# Sequence edits to a minibinder against a bacterial RAMA domain-containing protein

A methionine near the end of a target helix is the landmark of this site, offering both a hydrophobic side chain and a backbone open to hydrogen bonding. The target is a bacterial RAMA domain-containing protein, possibly represented here by a single domain, and its partner is an 84-residue minibinder. Nothing here is measured in the laboratory: all structures and effects on binding are a model's predictions.

Target sequence: MRTIEVDFDVYKALMMRRPSEDVTENDVLRALLQLPRKKGPSAVPAAPAQGDWIAKGVRFPAGTEFRAHHKGQTYLARVESGALVLNGKRYDSPSSAAVSITGSAVNGWRFWEARSPGEASWKMIESMRRSRG

Starting binder: SEEERERRFFEAFMRGRRANIAAYEEFIAELRAELGDPELDYPDMTPAQKRRGAEAQFERVREAAKDSLSEDETRRLFDEHFLQ

A model of the two together, with the target as the first chain:
Amino acid sequence: MRTIEVDFDVYKALMMRRPSEDVTENDVLRALLQLPRKKGPSAVPAAPAQGDWIAKGVRFPAGTEFRAHHKGQTYLARVESGALVLNGKRYDSPSSAAVSITGSAVNGWRFWEARSPGEASWKMIESMRRSRG
Amino acid sequence: SEEERERRFFEAFMRGRRANIAAYEEFIAELRAELGDPELDYPDMTPAQKRRGAEAQFERVREAAKDSLSEDETRRLFDEHFLQ
Repeated sequence: MRTIEVDFDVYKALMMRRPSEDVTENDVLRALLQLPRKKGPSAVPAAPAQGDWIAKGVRFPAGTEFRAHHKGQTYLARVESGALVLNGKRYDSPSSAAVSITGSAVNGWRFWEARSPGEASWKMIESMRRSRG
Repeated sequence: SEEERERRFFEAFMRGRRANIAAYEEFIAELRAELGDPELDYPDMTPAQKRRGAEAQFERVREAAKDSLSEDETRRLFDEHFLQ
């Protein structure tokens, strides 16, 4: 492992992206730099290999990008291996991922926008649930 | 120094924030199991509910920092850096 010196503003920004101690600064930096995730020291096998994530009856293809803005920062997540991945951690619901950003209860279906692979436009994920009527 | 006080505040703030995140995850998991709804999620929050949540977060930080910072210092730092 290597070390770098960072100022307090950088330190705070990195720490704010760690919802728990098991998400390391290195995990956050790899995510921000768009490097592949690393498995932990005692990796458990990943979820089923299909890659798509289904939540509240909405199908998000593997590679779907998620975007949110919170207090002047943009957060990017991606659907990988059947889950939403944000800052190196896997989430089962949009709200759980959103809480890791805000630190408090929030409706993730009104927090995230998503863009399917190959699409140019972002859509609020709440609108995708309403299509079922 | 002011810098040292801000660092102590931030450390306390991070402890409270992580506790809030863990409490949310535990609460939702328990409620999903109890109600048999694995996709249960949080509803929309009104502005008043958001303000109450922010005050609850402040109280966690104040308690965690009480041996290092006065309540006035904690409120100032909280308002300056984390309520905006």

Initially, the binder's first helix lays Phe10, Phe13, Met14 and Arg17 against that methionine, target Met16. The loop that follows reaches target Lys56, Ser95 and Asn107. All edits are in the binder, and each variant is compared with the parent sequence, meaning the best design so far.

## p.Glu25Gln and p.Glu30Arg

In the first helix, binder Glu25 forms a salt bridge with target Lys89, while Glu30 has no steady target contact. Together the edits are predicted to boost binding, and both enter the parent sequence.

Gln25 rests on target Ser96 and hydrogen-bonds to its side chain and backbone. Binder Tyr42 and Pro43 gain packing on target Asn107, while binder Asp44 loses its bonds to target Asn107 and Arg110. An amide can both donate and accept hydrogen bonds, which may suit the serine, but neither edit is tested alone.

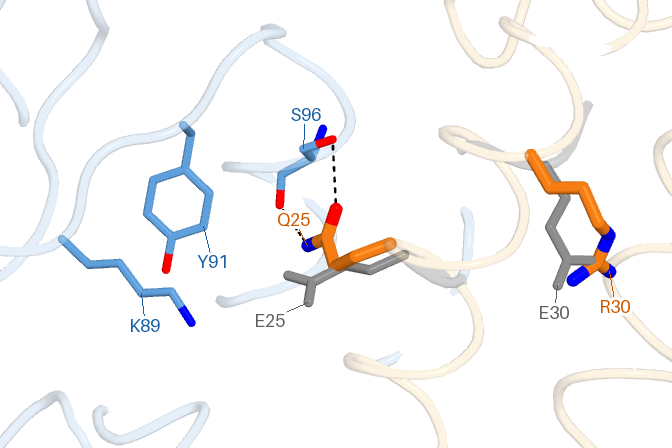
The p.Glu25Gln and p.Glu30Arg edits with target Lys89, Tyr91 and Ser96, showing old side chains in gray, new ones in orange and target residues in blue. Throughout, dashed lines are the polar contacts of just the one model drawn; some don't hold up in repeat predictions, and the text doesn't count them.

## p.Met14Leu

Binder Met14 lies against target Met15 and Met16. Leucine is predicted to diminish binding sharply and is not kept. The variant cannot be placed reliably on the target. A branched side chain may fit this parent's arrangement less easily than flexible methionine, but no contacts are available to confirm that.

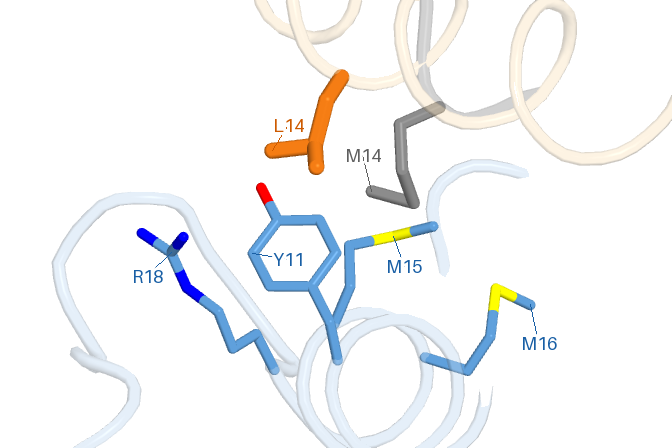
The p.Met14Leu edit with target Tyr11, Met15, Met16 and Arg18.

## p.Arg17Lys and p.Asp44Tyr

Binder Arg17 hydrogen-bonds to the backbone of target Met16, Ser100 and Ile101, and Asp44 in the binder's loop now pairs with target Lys56. This combination is predicted to diminish binding greatly, so the parent stands. No dependable pose emerges. Lysine keeps the charge but probably cannot reproduce arginine's spread of hydrogen bonds, and tyrosine cannot form the salt bridge. Either loss could matter.

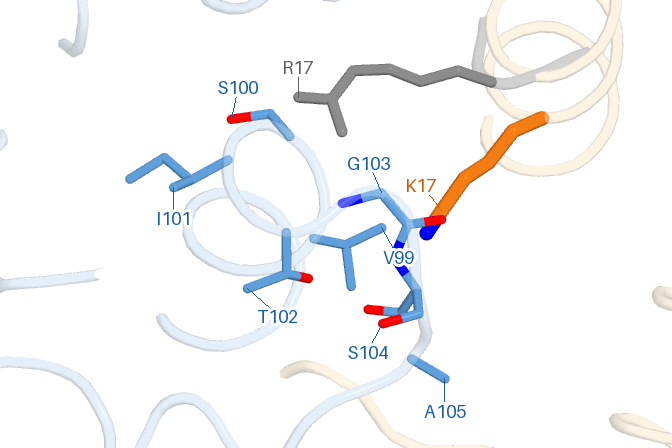
The p.Arg17Lys edit, overlaid on the parent's pose, with target Val99 through Ala105.

## p.Ala56Phe

Binder Ala56 sits in the second helix and makes no lasting contact with the target. The edit is predicted to boost binding and is carried forward. Phe56 makes no lasting contact either, so the interface does not explain the gain. Better packing within the binder is one possibility.

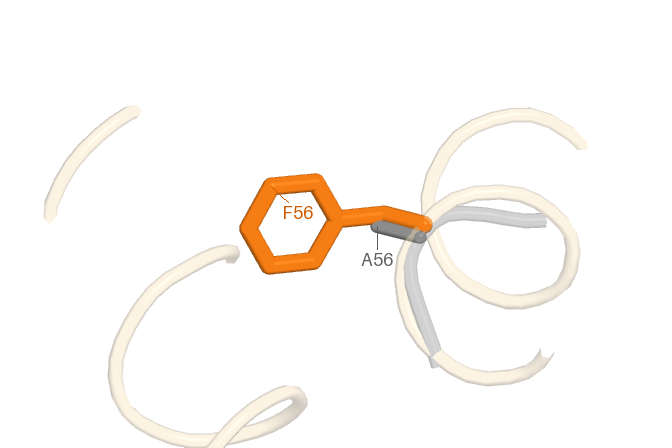
The p.Ala56Phe edit, with no target residue near enough to draw.

## p.Phe10Leu and p.His81Phe

Binder Phe10 nestles among target Phe8, Tyr11, Lys12, Met15 and Met16. His81, in the binder's third helix, grazes target Thr102, Gly103 and Ser104. The edits are predicted to diminish binding severely and are dropped.

Leu10 holds no steady contact, Phe81 remains marginal, and binder Arg17 lets go of target Met16. Leucine may be too small to cover the patch, although the second edit could share responsibility.

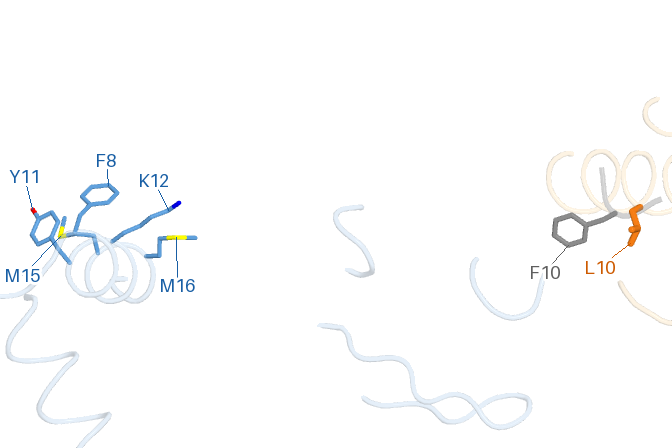
The p.Phe10Leu edit with target Phe8, Tyr11, Lys12, Met15 and Met16.

## p.Ala48Glu

Ala48, in the binder's second helix, has no regular partner on the target. Predicted binding is essentially unchanged, and the parent is retained. Glu48 finds no partner either, so its charge probably faces solvent.

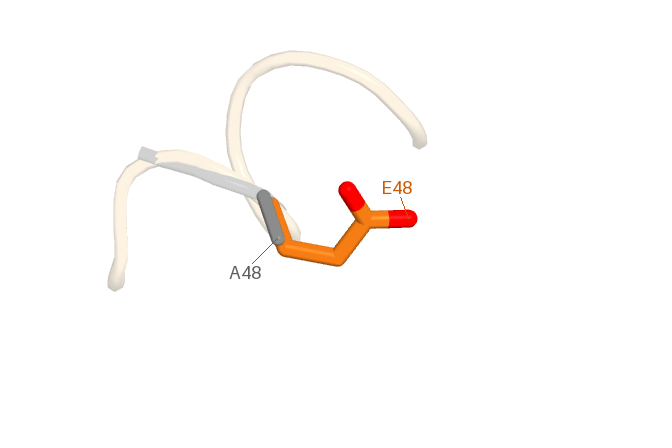
The p.Ala48Glu edit, with no target residue within drawing range.

## p.Tyr24Glu and p.Leu83Phe

Binder Tyr24, in the first helix, covers target Val99 and Ala105, while Leu83 near the binder's end brushes target Ser104. Predicted to diminish binding substantially, the pair is set aside. The model finds no convincing pose. Putting a carboxylate against two nonpolar side chains is a plausible cause, though its effect cannot be separated from that of Phe83.

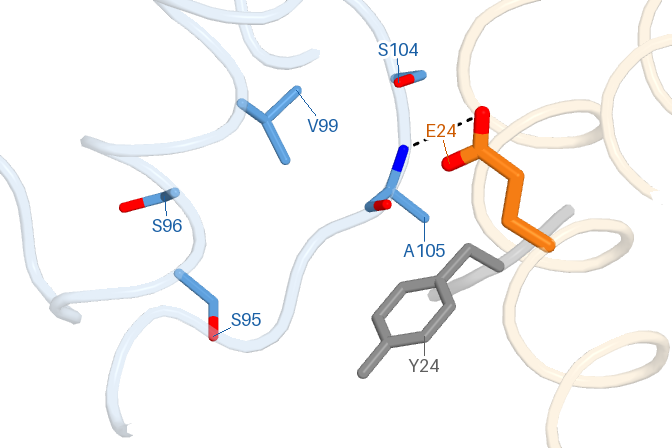
The p.Tyr24Glu edit with target Ser95, Ser96, Val99, Ser104 and Ala105.

## p.Glu6Ser and p.Phe10Glu

Binder Glu6 touches target Phe8 and forms a salt bridge with target Lys12, beside the patch that binder Phe10 occupies. These edits are predicted to diminish binding and are not adopted.

Ser6 has no stable contact, and Glu10 reaches only target Phe8, although binder Phe13 picks up target Lys12. The likely costs are the missing salt bridge and a charge on a largely hydrophobic surface.

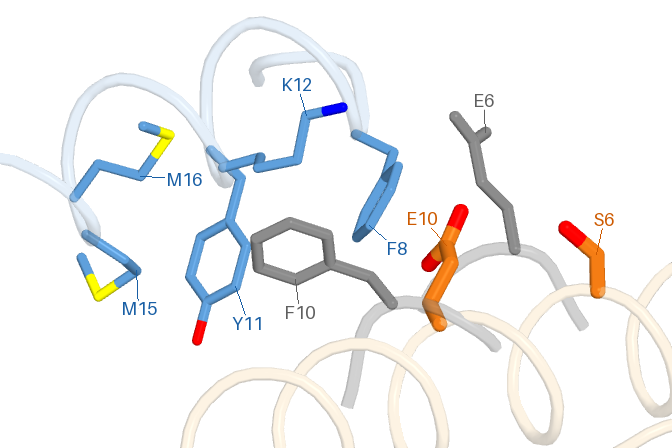
The p.Phe10Glu and p.Glu6Ser edits with target Phe8, Tyr11, Lys12, Met15 and Met16.

## p.Arg17Phe and p.Phe82Ile

Binder Arg17 links two stretches of target backbone, while binder Phe82 skims target Gly103, Ser104 and Ala105. Replacing both is predicted to diminish binding markedly, and the parent stays.

Phe17 lies against target Met16, Thr102 and Gly103, and Ile82 against target Gly103 and Ser104. A phenyl ring cannot supply arginine's hydrogen bonds, and the added packing apparently fails to compensate.

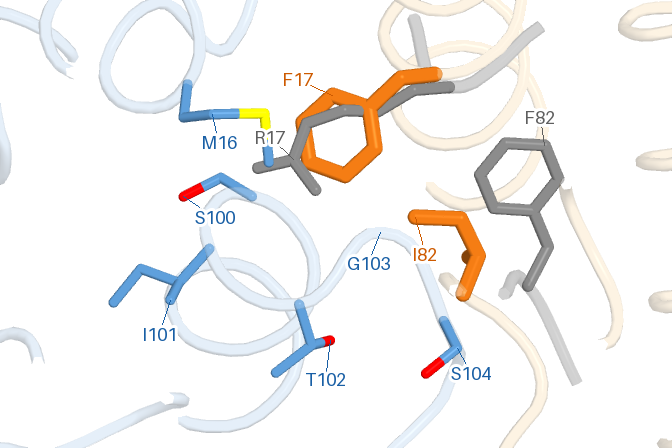
The p.Arg17Phe and p.Phe82Ile edits with target Met16 and Ser100 through Ser104.

## p.Ile21Phe and p.Phe82Tyr

Binder Ile21, in the first helix, fits among target Pro19, Val99, Ser100 and Gly103, whereas binder Phe82 is peripheral. The edits are predicted to diminish binding by a wide margin, and neither is kept.

Phe21 gains target Tyr91 but loses Gly103, and Tyr82 stays at the edge. Binder Gln25 also loses its bond to the backbone of target Ser96. The larger ring at position 21 may push the helix out of place.

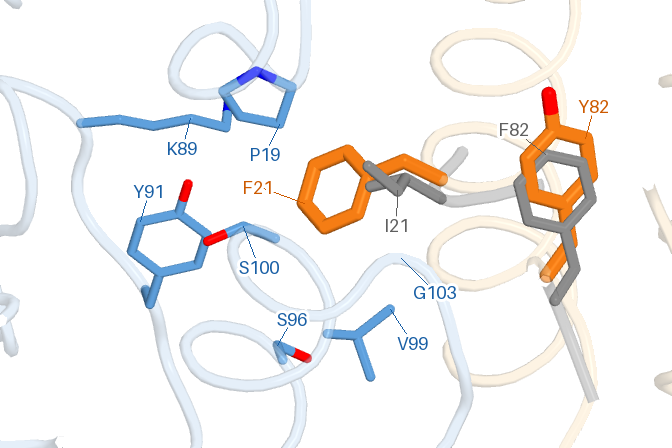
The p.Ile21Phe and p.Phe82Tyr edits with target residues including Pro19, Tyr91, Val99 and Ser100.

## p.Phe13Tyr

Binder Phe13 leans on target Met16. Tyrosine leaves predicted binding about level and is not taken up. Tyr13 makes the same contact, suggesting that the ring does the packing and the hydroxyl adds little.

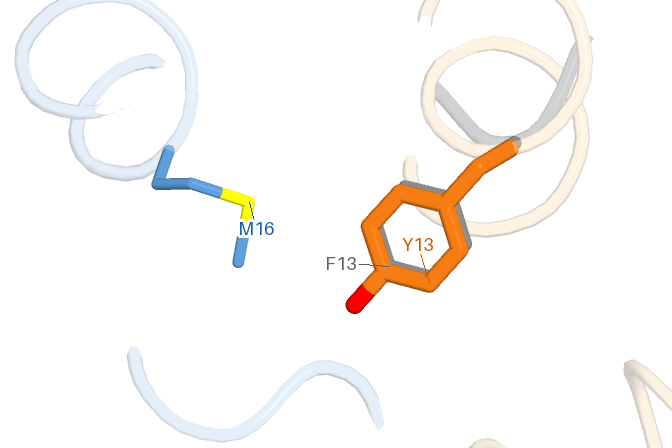
The p.Phe13Tyr edit with target Met16.

## p.Ile21Ser and p.Leu40Met

Binder Ile21 fills the space between target Pro19 and Val99, and Leu40 in the binder's loop only just reaches target Lys56. The pair is predicted to diminish binding heavily and is discarded. Its placement on the target is uncertain. Small, polar serine probably leaves that space unfilled, though a contribution from Met40 cannot be excluded.

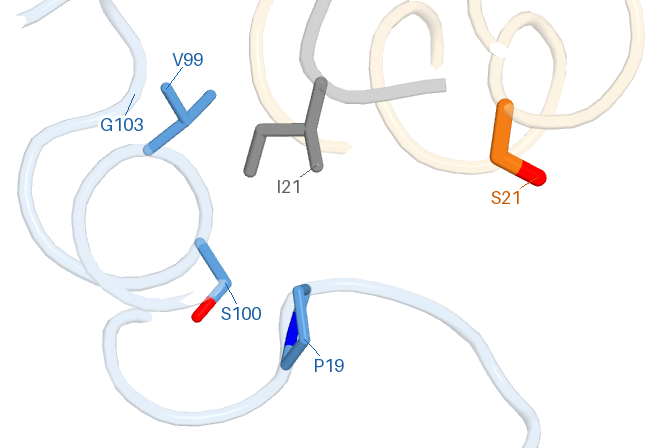
The p.Ile21Ser edit, overlaid on the parent's pose, with target Pro19, Val99, Ser100 and Gly103.

## p.Gln57Glu

Gln57, in the binder's second helix, has no persistent target contact. Little changes in predicted binding, so the parent remains. Glu57 brushes target Ala105, probably too lightly for the charge to matter.

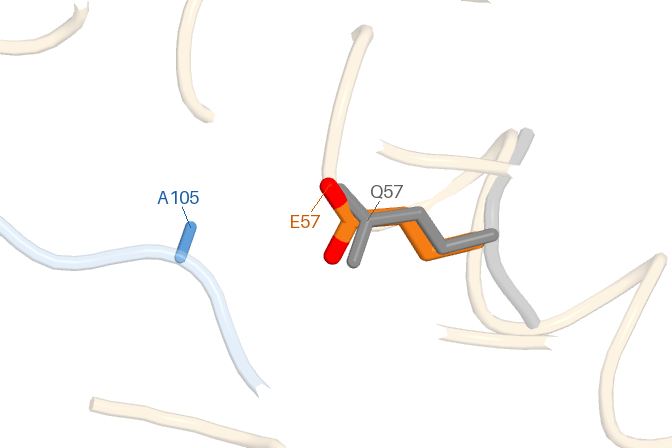
The p.Gln57Glu edit with target Ala105.

## p.Arg17Gln and p.Leu83Met

Binder Arg17 bonds to the backbone of target Met16, Ser100 and Ile101, and binder Leu83 lightly meets target Ser104. These edits are predicted to diminish binding steeply and go no further.

Gln17 only grazes target Met16, Thr102 and Gly103, while Met83 behaves much as leucine does. Glutamine is shorter than arginine and neutral, so it seems unable to bridge the same backbone groups.

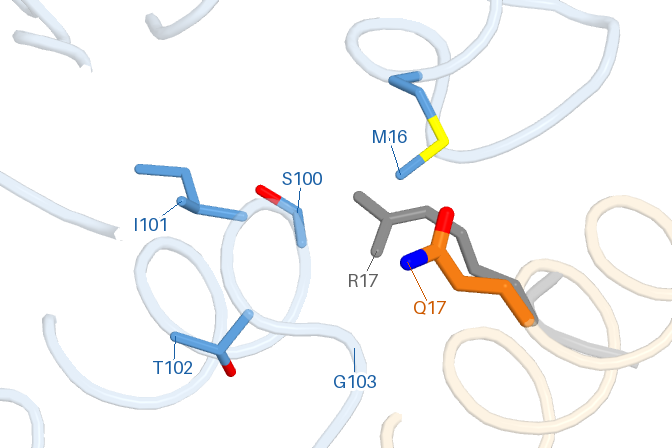
The p.Arg17Gln edit with target Met16 and Ser100 through Gly103.

## p.Asn20Ala and p.Ala65Val

Binder Asn20, in the first helix, hydrogen-bonds to the backbone of target Gly103. Ala65, in the binder's second helix, has no steady target contact. The combination is predicted to boost binding and becomes the parent sequence.

Ala20 scarcely reaches target Gly103, and Val65 stays off the interface. Binder Phe82 now settles on Gly103, and the backbone of binder Glu39 gains a hydrogen bond to target Lys56. Meanwhile, binder Ile21 loses target Val99, and binder Arg18 loses its hydrogen bond to target Arg18 and its packing on target Pro19. Alanine may stabilize the helix or make room for Phe82, and valine may improve internal packing, but their shares are unresolved.

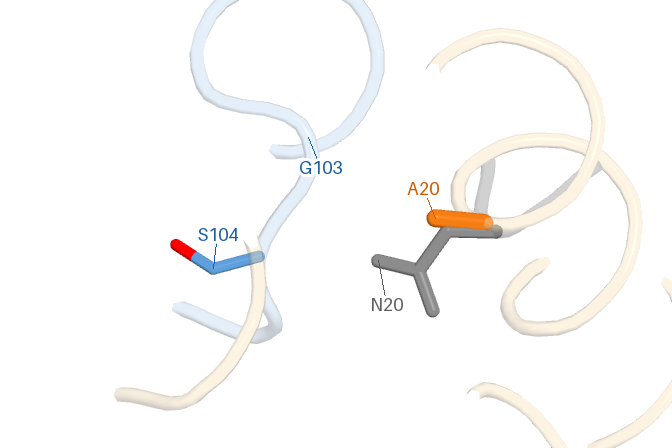
The p.Asn20Ala edit with target Gly103 and Ser104.

## p.Phe10His

In this parent, binder Phe10 contacts target Phe8, Tyr11, Lys12 and Met15. Histidine is predicted to diminish binding, so phenylalanine stays. His10 retains only target Tyr11 and Met15, and binder Arg17 again releases target Met16. This single edit suggests that a smaller, more polar ring covers the patch less well and unsettles neighboring contacts.

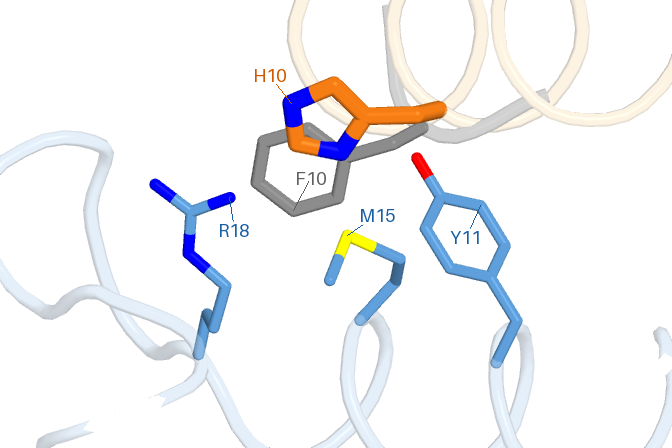
The p.Phe10His edit, with the parent overlaid on the new pose, beside target Tyr11, Met15 and Arg18.

## p.Glu6Ala and p.Glu39Leu

Binder Glu6 pairs with target Lys12 and touches target Phe8, while binder Glu39 hydrogen-bonds with target Lys56. The predicted effect on binding is neutral, and the parent is kept. Ala6 and Leu39 make only glancing contact with target Phe8 and Lys56, respectively. The lost polar bonds may be worth little because water competes for them, or the edits may offset each other.

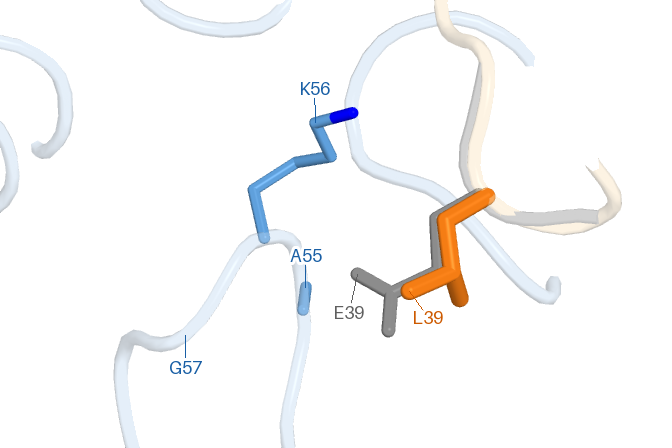
The p.Glu39Leu edit with target Ala55, Lys56 and Gly57.

## p.Met14Leu in the updated parent

Binder Met14 now rests on target Met15 alone. This time leucine is predicted to leave binding much the same, and it is not adopted. Leu14 keeps that contact, and binder Arg18 regains its hold on target Pro19 and the backbone of target Arg18. The contrast with the earlier attempt suggests that tolerance depends on the surrounding sequence, perhaps on whether position 14 must also fit against target Met16.

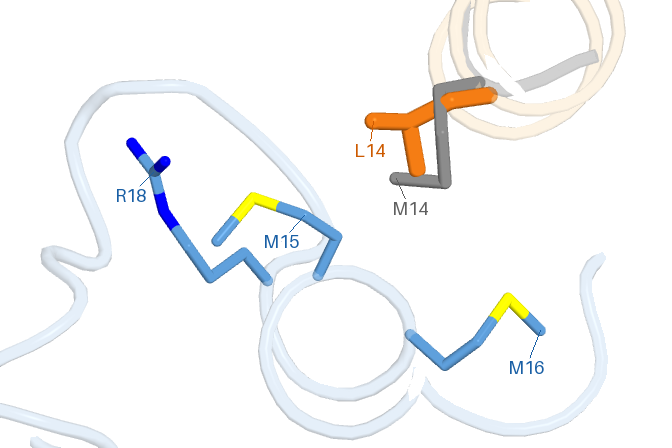
The p.Met14Leu edit with target Met15, Met16 and Arg18.

## The resulting design

The best design carries p.Asn20Ala, p.Glu25Gln, p.Glu30Arg, p.Ala56Phe and p.Ala65Val. Together these are predicted to boost binding greatly over the start, and the interface is modelled with confidence.

Final binder: SEEERERRFFEAFMRGRRAAIAAYQEFIARLRAELGDPELDYPDMTPAQKRRGAEFQFERVREAVKDSLSEDETRRLFDEHFLQ

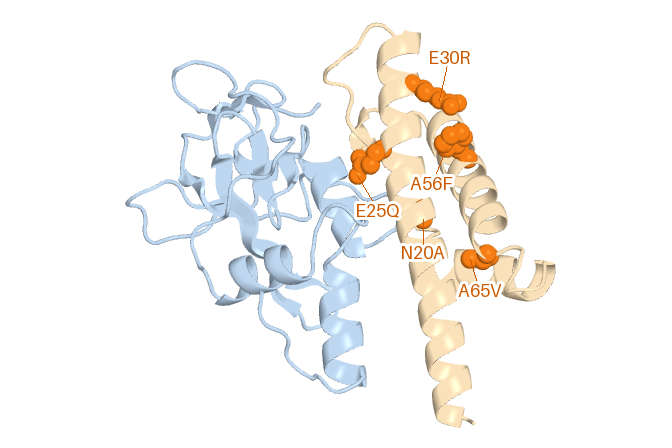
The final complex, with the target in pale blue, the binder in pale orange and side chains that differ from the start as orange spheres.

## What the predictions favor

The predictions favor a binder helix that combines hydrophobic packing with hydrogen bonds to the target's backbone. Position 10 prefers phenylalanine against target Phe8, Tyr11, Lys12 and Met15. Position 17 appears to need arginine to bridge target Met16, Ser100 and Ile101. Medium-sized, nonpolar isoleucine suits position 21 beside target Pro19, tyrosine suits position 24 over target Val99 and Ala105, and a neutral amide suits position 25 at target Ser96. The evidence for positions 17, 21, 24 and 25 comes from paired edits.

The binder's loop extends the interface, with Asp41 bonding to target Ser93, Ser95 and Trp109 and Tyr42 covering target Ala105 through Asn107, though neither is tested by an edit. Binder position 13 accepts phenylalanine or tyrosine, methionine is the safer choice at 14, and the glutamates at 6 and 39 can be replaced together. Away from the interface, phenylalanine is favored over alanine at 56.

The changes to avoid are smaller or charged side chains at binder position 10, replacement of Arg17 even by lysine, bulky or small polar residues at 21, and a negative charge at 24.